# A minibinder for the albicidin resistance protein

The target is the bacterial albicidin resistance protein.

Target sequence: MFEKYYTPEQRAQLAKRAEALGEERIREVEAEWPRLMEAVRAEMEKGTDPSAPRVQALARRWEALVEEFTGSDPGIEASLRRMYEQETTVHGINTASVRAMGEYIERALVADREEK

Starting binder: SEEEKEELEELLEALIEEAAEYAEEAAEAGEEDSLSMFQFLIFLLQFLQKKLEEIEEEDLSEEEKEEKIEEIEDEADDIAAMLLWTVARFEERQ

Modelled complex:
């Protein structure tokens, strides 16, 4: 698959890129992301208001992770909403609960932004 | 250039398809950490697709458009590197 878009030399450069990011950091993200999603899901199941400080802290953590790898975008909450609305079409991945989670995170980010 | 933009669009779509195939495999294998990472990478790639689409909606100079395209391409390479690493780890666990 990578062979179509990346030559052997480019694939070696990708491996060096992964080393520059730090295998430690990639492993930390691998551990952090599921914990973050689980924490968000737990607050949703409790019925916690998305404007609550602890939900906003989770949403800011989510935003910081995304920004680390994609750069900052002030409209990130609107982007999140559009992306989750389309998730049912992404290659059979079960997205029903992820859609609700995305809307919850979006509400928290919007509320945080409006409080300034 | 538009050629660079179209190539980047194709690359992002291809990376998303690759990650989604591995996400399905990870889910079937019960590899929850790998599944979560593949889903994260898909999300990042989709975010880049939106950034690339937004370039057309802004009234930017050609120089500004080229700079944003290069920035997105660099970010896509970072995500591709993470995808390559994640695939290797997933396959080691199998």
């Amino acid at each position: 698959m990578f062979e179509k878009y990346y030559t052997p030399e480019q694939r070696a450069q990708l491996a060096k890129r992964a080393e520059a990011l730090g295998e430690e950091r990639i492993r930390e993200v691998e551990a952090e992301w599921p914990r973050l999603m689980e924490a968000v899901r737990a607050e949703m199941e409790k019925g916690t208001d998305p404007s609550a400080p602890r939900v906003q802290a989770l949403a800011r953590r989510w935003e910081a992770l995304v920004e680390e790898f994609t750069g900052s975008d002030p409209g990130i909450e609107a982007s999140l909403r559009r992306m989750y609305e389309q998730e049912t079409t992404v290659h059979g991945i079960n997205t029903a609960s992820v859609r609700a989670m995305g809307e919850y995170i979006e509400r928290a980010l919007v509320a945080d932004r409006e409080e300034k | 250039s538009e050629e660079e933009k179209e190539e980047l669009e194709e690359l992002l779509e291809a990376l998303i398809e690759e990650a989604a195939e591995y996400a399905e495999e990870a889910a079937e294998a019960g590899e929850e950490d790998s599944l979560s990472m593949f889903q994260f990478l898909i999300f990042l790639l989709q975010f880049l697709q939106k950034k690339l689409e937004e370039i057309e909606e802004e009234d930017l100079s050609e120089e500004e458009k080229e700079e944003k395209i290069e920035e997105i391409e660099d970010e896509a390479d970072d995500i591709a590197a993470m995808l390559l690493w994640t695939v290797a780890r997933f396959e080691e666990r199998q």

The structures and effects described here are all computed predictions, untested by experiment.

## Helix 1 and the front of helix 2

The first candidate is L15Y/F40H. In the binder, Leu15 touches target Phe2, and Phe40 sits among target Val29, Trp33, Leu65 and Phe69. The predicted effect on binding is strongly unfavorable, and no reliable complex emerges. A polar histidine probably suits that oily pocket poorly, though Tyr15 may share the blame. The starting sequence remains the working design.

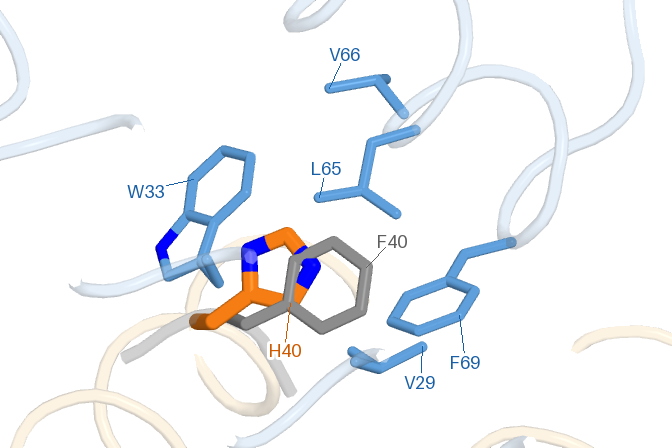
F40H, with the old side chain gray, the new one orange, and target Val29, Trp33, Leu65 and Phe69 blue. In every panel, a dashed line is a polar contact in that particular model; only those that persist from model to model count as bonds in the text.

A14G/S36V/L84E changes residues that touch target Tyr5, Pro34 and Phe2, respectively. Incorporating it is expected to reduce affinity, and it is dropped. Val36 adds a contact with target Trp33, Glu84 still lies against target Phe2, and Gly14 only grazes the surface. A helix-weakening glycine and a charge beside an aromatic ring are both plausible costs.

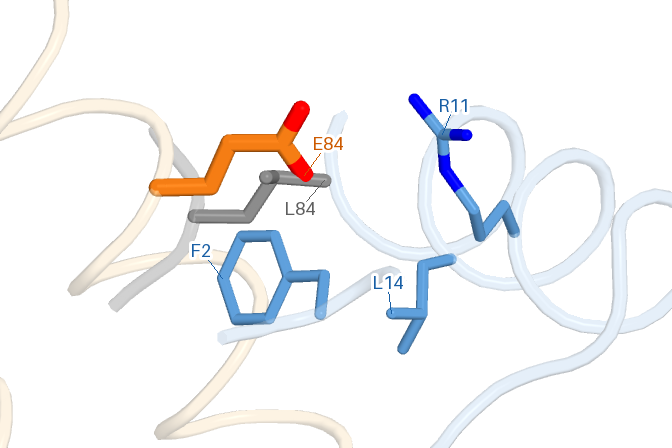
L84E beside target Phe2, Arg11 and Leu14.

Binder Asp33 makes only glancing contact with target Glu30 and Pro34. If you make D33N, predicted binding stays about where it was, and the mutation is not kept. Asn33 just brushes target Pro34, so the charge seems to matter little in this setting.

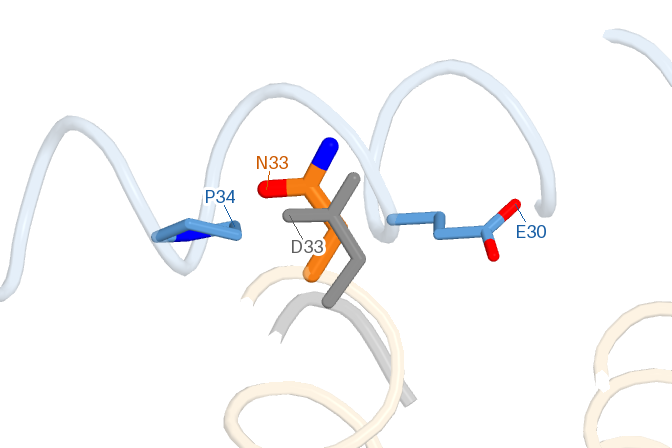
D33N near target Glu30 and Pro34.

## Along helices 2 and 3

K50Y/D74Y/E75G replaces a lysine close to the like charge of target Arg82, an aspartate salt-bridged to target Arg17, and a glutamate against target Thr70. The modelled effect is roughly neutral for binding, so the working design stands. Tyr50 lies against target Arg82, Met83 and Gln86, Tyr74 rests on target Arg17, and Gly75 hardly reaches the target. New packing may offset the lost salt bridge.

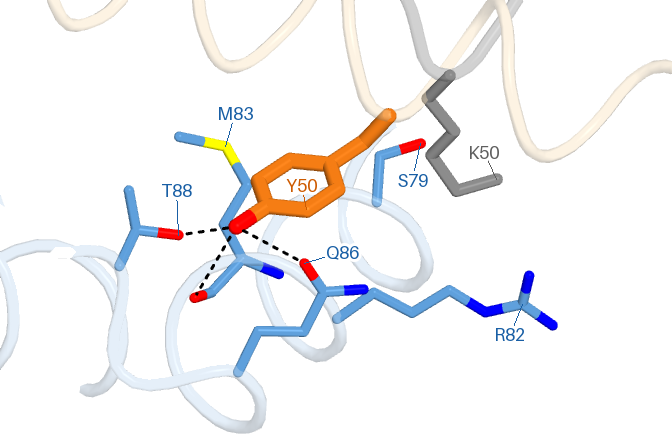
K50Y with target Arg82, Met83 and Gln86.

Next is F43Y/E54I/D77Q. Binder Phe43 contacts target Trp62, Val66, Leu80, Met83 and Tyr84; Glu54 pairs with target Arg82; and Asp77 hydrogen-bonds to target Tyr6 and touches Arg17. Incorporating these mutations is predicted to boost affinity, and this becomes the working design.

Tyr43 hydrogen-bonds to target Trp62 and reaches Val98 and Gly102. Ile54 settles against target Ile76, Ser79 and Leu80, while Gln77 keeps only the Arg17 contact. A ring anchored by its hydroxyl and extra hydrophobic packing could both help, but their contributions cannot be separated.

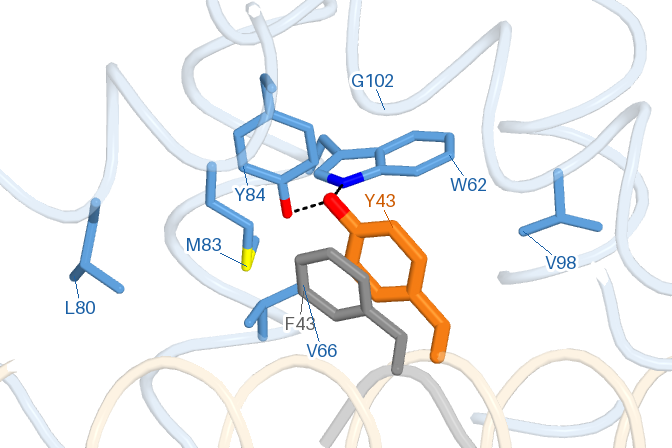
F43Y among target Trp62, Val66, Met83, Val98 and Gly102.

In E13R/A14E/F40M, the original Glu13 skims target His91, Ala14 rests on target Tyr5, and Phe40 occupies the pocket by target Trp33. Make these together and computed binding goes down sharply, with no dependable placement of the binder. Methionine may fill the pocket less well than a ring, or glutamate may crowd target Tyr5.

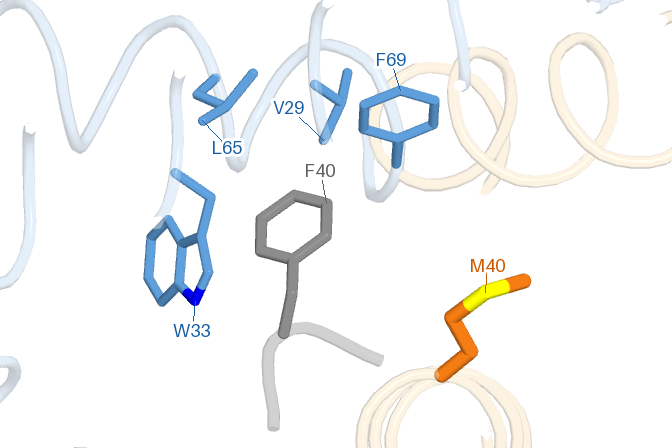
F40M laid onto the earlier design's pose, with target Val29, Trp33, Leu65 and Phe69.

M37V changes a single binder residue, which lies across target Val29 and Glu30. Its predicted effect is strongly unfavorable for binding, and the docking becomes uncertain. Valine is shorter, branched near the backbone and less comfortable in a helix, so the site probably relies on methionine's reach and flexibility.

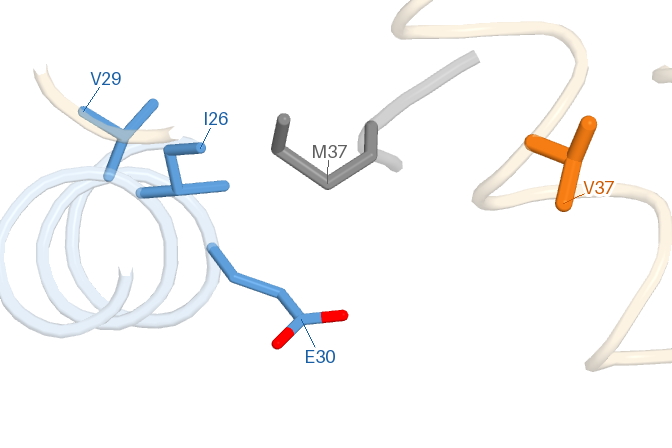
M37V superposed on the earlier pose, near target Ile26, Val29 and Glu30.

F47Y/K51R alters neighboring turns of helix 2. Phe47 contacts target Val66, Thr70 and Leu80, while Lys51 hydrogen-bonds to the backbone of target Thr70 and touches Ile76. Incorporating the pair is expected to reduce affinity, and it is set aside. Tyr47 keeps the same partners, and Arg51 keeps the hydrogen bond but leaves Ile76. These small differences do not clearly explain the loss, though burying an unpaired hydroxyl could.

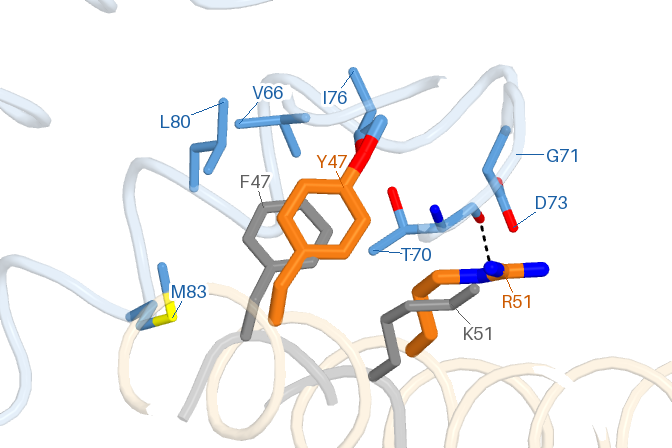
F47Y/K51R with target Val66, Thr70, Asp73, Ile76 and Leu80.

## Facing the target's N-terminal region

Binder Leu15 touches target Phe2, whereas Glu17 has no consistent partner. If you make L15S/E17R, predicted binding goes up, and both mutations join the working design. Ser15 hydrogen-bonds to target Tyr6, Arg17 lies against target Tyr5, and binder Glu21 gains a salt bridge to target Lys4. The pair seems to let the target's N-terminal loop settle differently along helix 1, with more polar contact.

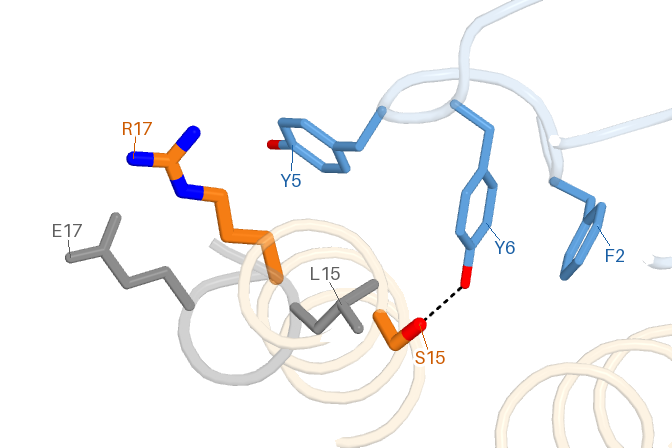
L15S/E17R beside target Phe2, Tyr5 and Tyr6.

W85F changes a helix 3 tryptophan that contacts target Ala18, Gly22, Glu23 and Ile26 and hydrogen-bonds to the Ala18 backbone. The modelled effect is strongly unfavorable for binding, leaving no convincing complex. Phenylalanine is smaller and lacks the indole NH, which suggests that aromatic character alone is insufficient here.

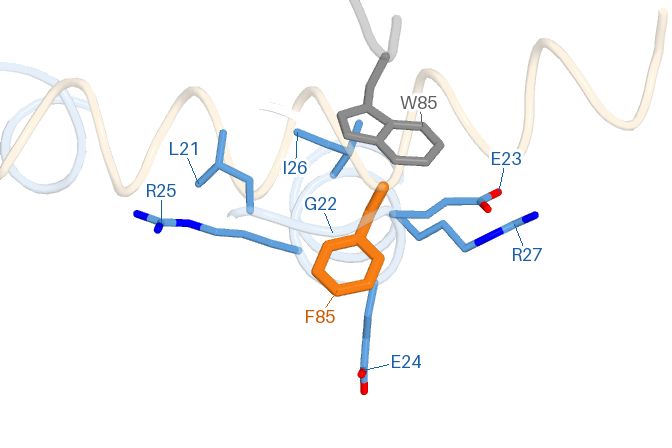
W85F laid onto the earlier pose, with target Gly22, Glu23 and Ile26.

## The middle and far end of helix 2

K51R now comes alone, replacing the lysine that bonds to the backbone of target Thr70 and touches Ile76. Incorporating it is predicted to boost affinity, and it is carried forward. Arg51 forms a salt bridge with target Asp73, probably helped by its long reach and broad guanidinium group. This casts suspicion on Tyr47 in the earlier pair, although helix 1 has also changed since then.

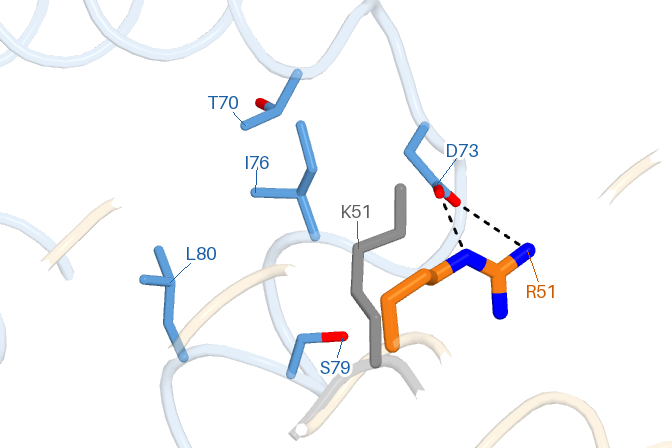
K51R near target Thr70, Asp73 and Ile76.

Binder Phe47 now sits against target Thr70, Ile76, Ser79 and Leu80, and Lys50 runs along target Ser79 and Met83 to hydrogen-bond with Gln86. If you make F47V/K50H, computed binding falls steeply. Val47 retains only Thr70, and His50 keeps the packing but loses the hydrogen bond. Valine is probably too small for this patch, though either mutation could contribute.

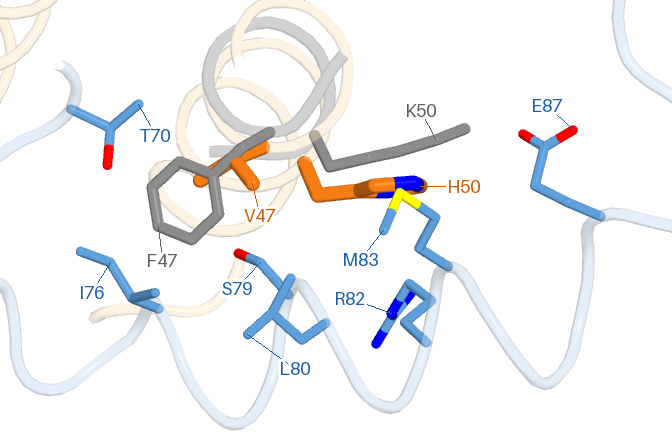
F47V/K50H with target Thr70, Ile76, Ser79, Leu80 and Met83.

A14G/R17H/Y43F spans two binder helices. Ala14 touches target Tyr5 and Tyr6, binder Arg17 touches target Tyr5 and His91, and Tyr43 meets target Trp62, Met83 and Val98. The predicted effect is strongly unfavorable for binding. Gly14 scarcely reaches the tyrosines, His17 loses target His91, and Phe43 loses target Trp62. Each gives up some packing, so the cost may be cumulative.

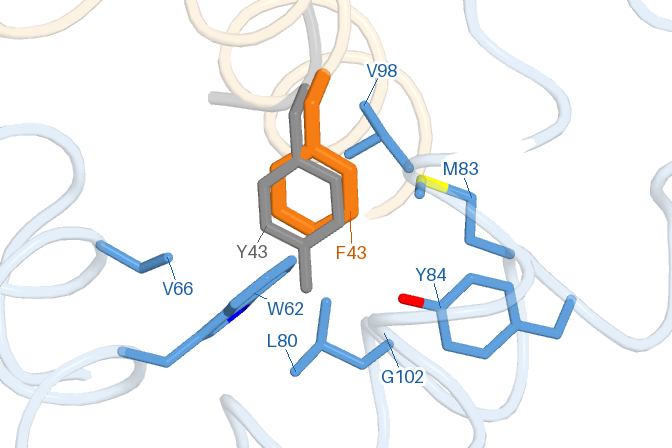
Y43F among target Trp62, Met83 and Val98.

## The central pocket and its flanks

E18D/L48Q comes next. Binder Glu18 hydrogen-bonds to the backbone of target Lys4 and Tyr5 and lies against Tyr5 and Tyr6; binder Leu48 touches target Thr70. Incorporating both is expected to reduce affinity greatly, and no clear binding mode remains. Aspartate may be too short to reach the loop, while glutamine puts a polar group in place of a hydrophobic contact.

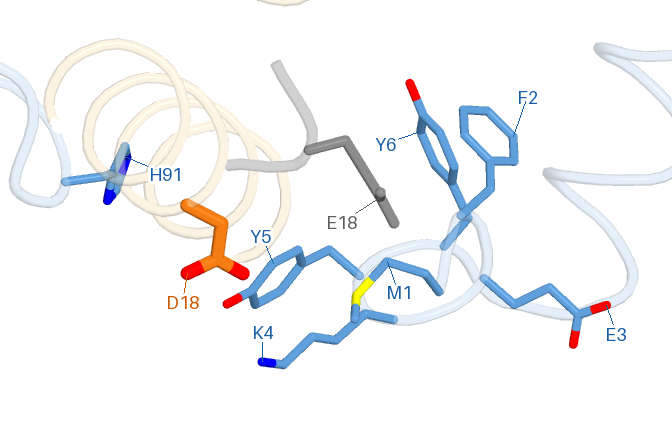
E18D superposed on the earlier pose, beside target Lys4, Tyr5 and Tyr6.

F40G/K50L changes the ring in the target's Trp33 pocket and the lysine bonded to target Gln86. Make this pair and modelled binding drops a long way. Gly40 only skims target Trp33 and Met37, and Leu50 stays on target Ser79 and Met83 without the hydrogen bond. The emptied pocket is the likelier cause, although this candidate does not isolate it.

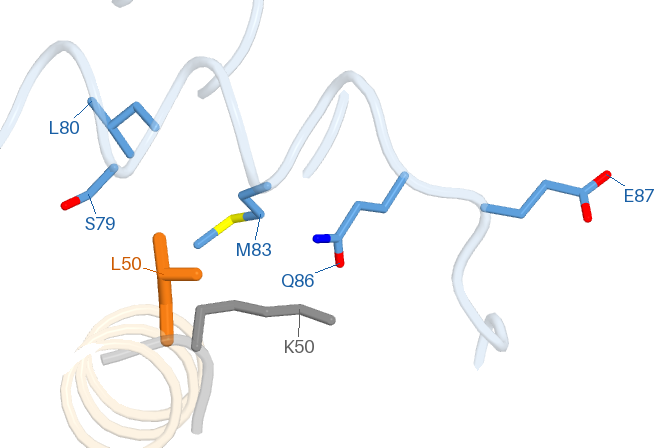
K50L near target Ser79, Met83 and Gln86.

R17S/E18Y/L83A replaces the binder's Arg17, against target Tyr5 and His91; its Glu18, bonded to the target's N-terminal loop; and its Leu83, which brushes target Tyr6. The predicted effect on binding is strongly unfavorable, with no trustworthy complex to inspect. Losing the hold on the loop is one possibility, and trimming Leu83 might also loosen the binder's own fold.

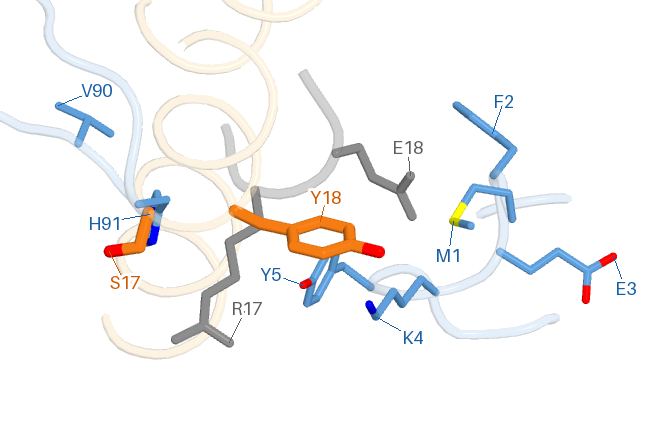
R17S/E18Y laid onto the earlier pose, with target Lys4, Tyr5 and His91.

## The far end of helix 3 and the edges of helix 2

In Q39T/W85M, the original Gln39 touches target Val98, and Trp85 lies against target Ala18, Gly22, Glu23 and Ile26. Incorporating the pair is predicted to reduce affinity severely, and the binder cannot be placed with confidence. Methionine, like phenylalanine, lacks the indole's breadth and hydrogen-bond donor, though Thr39 may add a cost of its own.

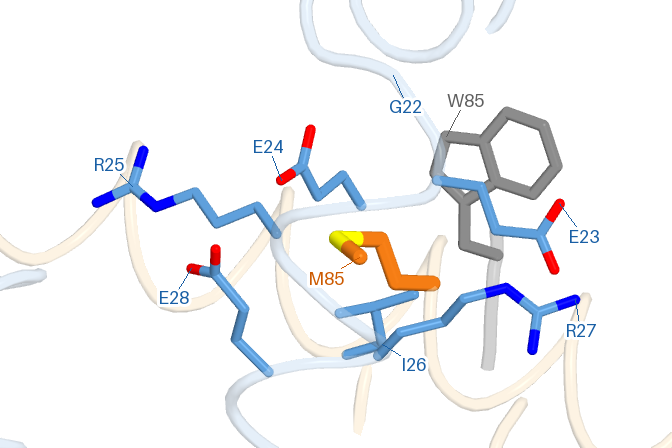
W85M superposed on the earlier pose, near target Gly22, Glu23 and Ile26.

Binder Glu57 forms a salt bridge with target Arg82, and Leu84 contacts target Leu14 and Ala15. If you make E57Y/L84W, predicted binding goes down. Tyr57 finds no stable partner, while Trp84 spreads over target Met1, Phe2, Ala15 and Ala18. Elsewhere, binder Met37 loses target Ile26 and binder Phe40 loses target Leu65. The missing salt bridge, or a shift forced by the larger ring, may outweigh the added contact.

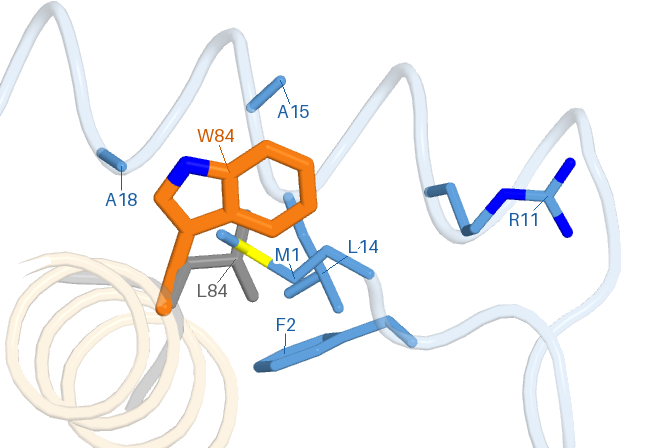
L84W among target Met1, Phe2, Leu14, Ala15 and Ala18.

## The interface as a whole

The best design carries L15S/E17R/F43Y/K51R/E54I/D77Q. It is predicted to be a far better binder than the starting sequence, and its interface is modelled with confidence.

Final binder: SEEEKEELEELLEASIREAAEYAEEAAEAGEEDSLSMFQFLIYLLQFLQKRLEIIEEEDLSEEEKEEKIEEIEDEAQDIAAMLLWTVARFEERQ

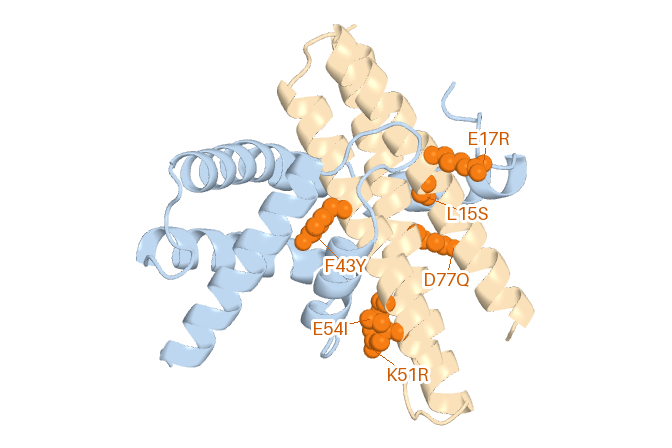
The final complex, with the target pale blue, the binder pale orange, and side chains that differ from the start as orange spheres.

The predictions favor large hydrophobic side chains along binder helix 2. Met37 reaches across target Ile26, Val29 and Trp33, Phe40 fills the pocket lined by target Trp33, Leu65 and Phe69, Tyr43 meets target Trp62, and Phe47 covers target Ile76 and Leu80. On helix 3 they favor Trp85, which combines broad packing with a hydrogen bond to the target's backbone. Met37 and Trp85 have support from single mutations, while the others are inferred from combinations.

Around that core, the favored residues are mostly polar ones that can reach a partner. Arg51 pairs with target Asp73, the one gain traced to a single mutation. The binder's Ser15, Arg17 and Glu18 engage the target's N-terminal loop alongside Ala14, while its Ile54 and Glu57 meet target Arg82.

The changes to avoid, as far as these predictions go, are shrinking the core side chains, putting glycine at helical contact positions, and exchanging a paired charge for a residue that cannot reach the target. Extra polarity is best placed where it has a partner: tyrosine at binder position 43 arrives with a hydrogen bond in an improved candidate, whereas tyrosine at 47 finds none on the target in a poorer one.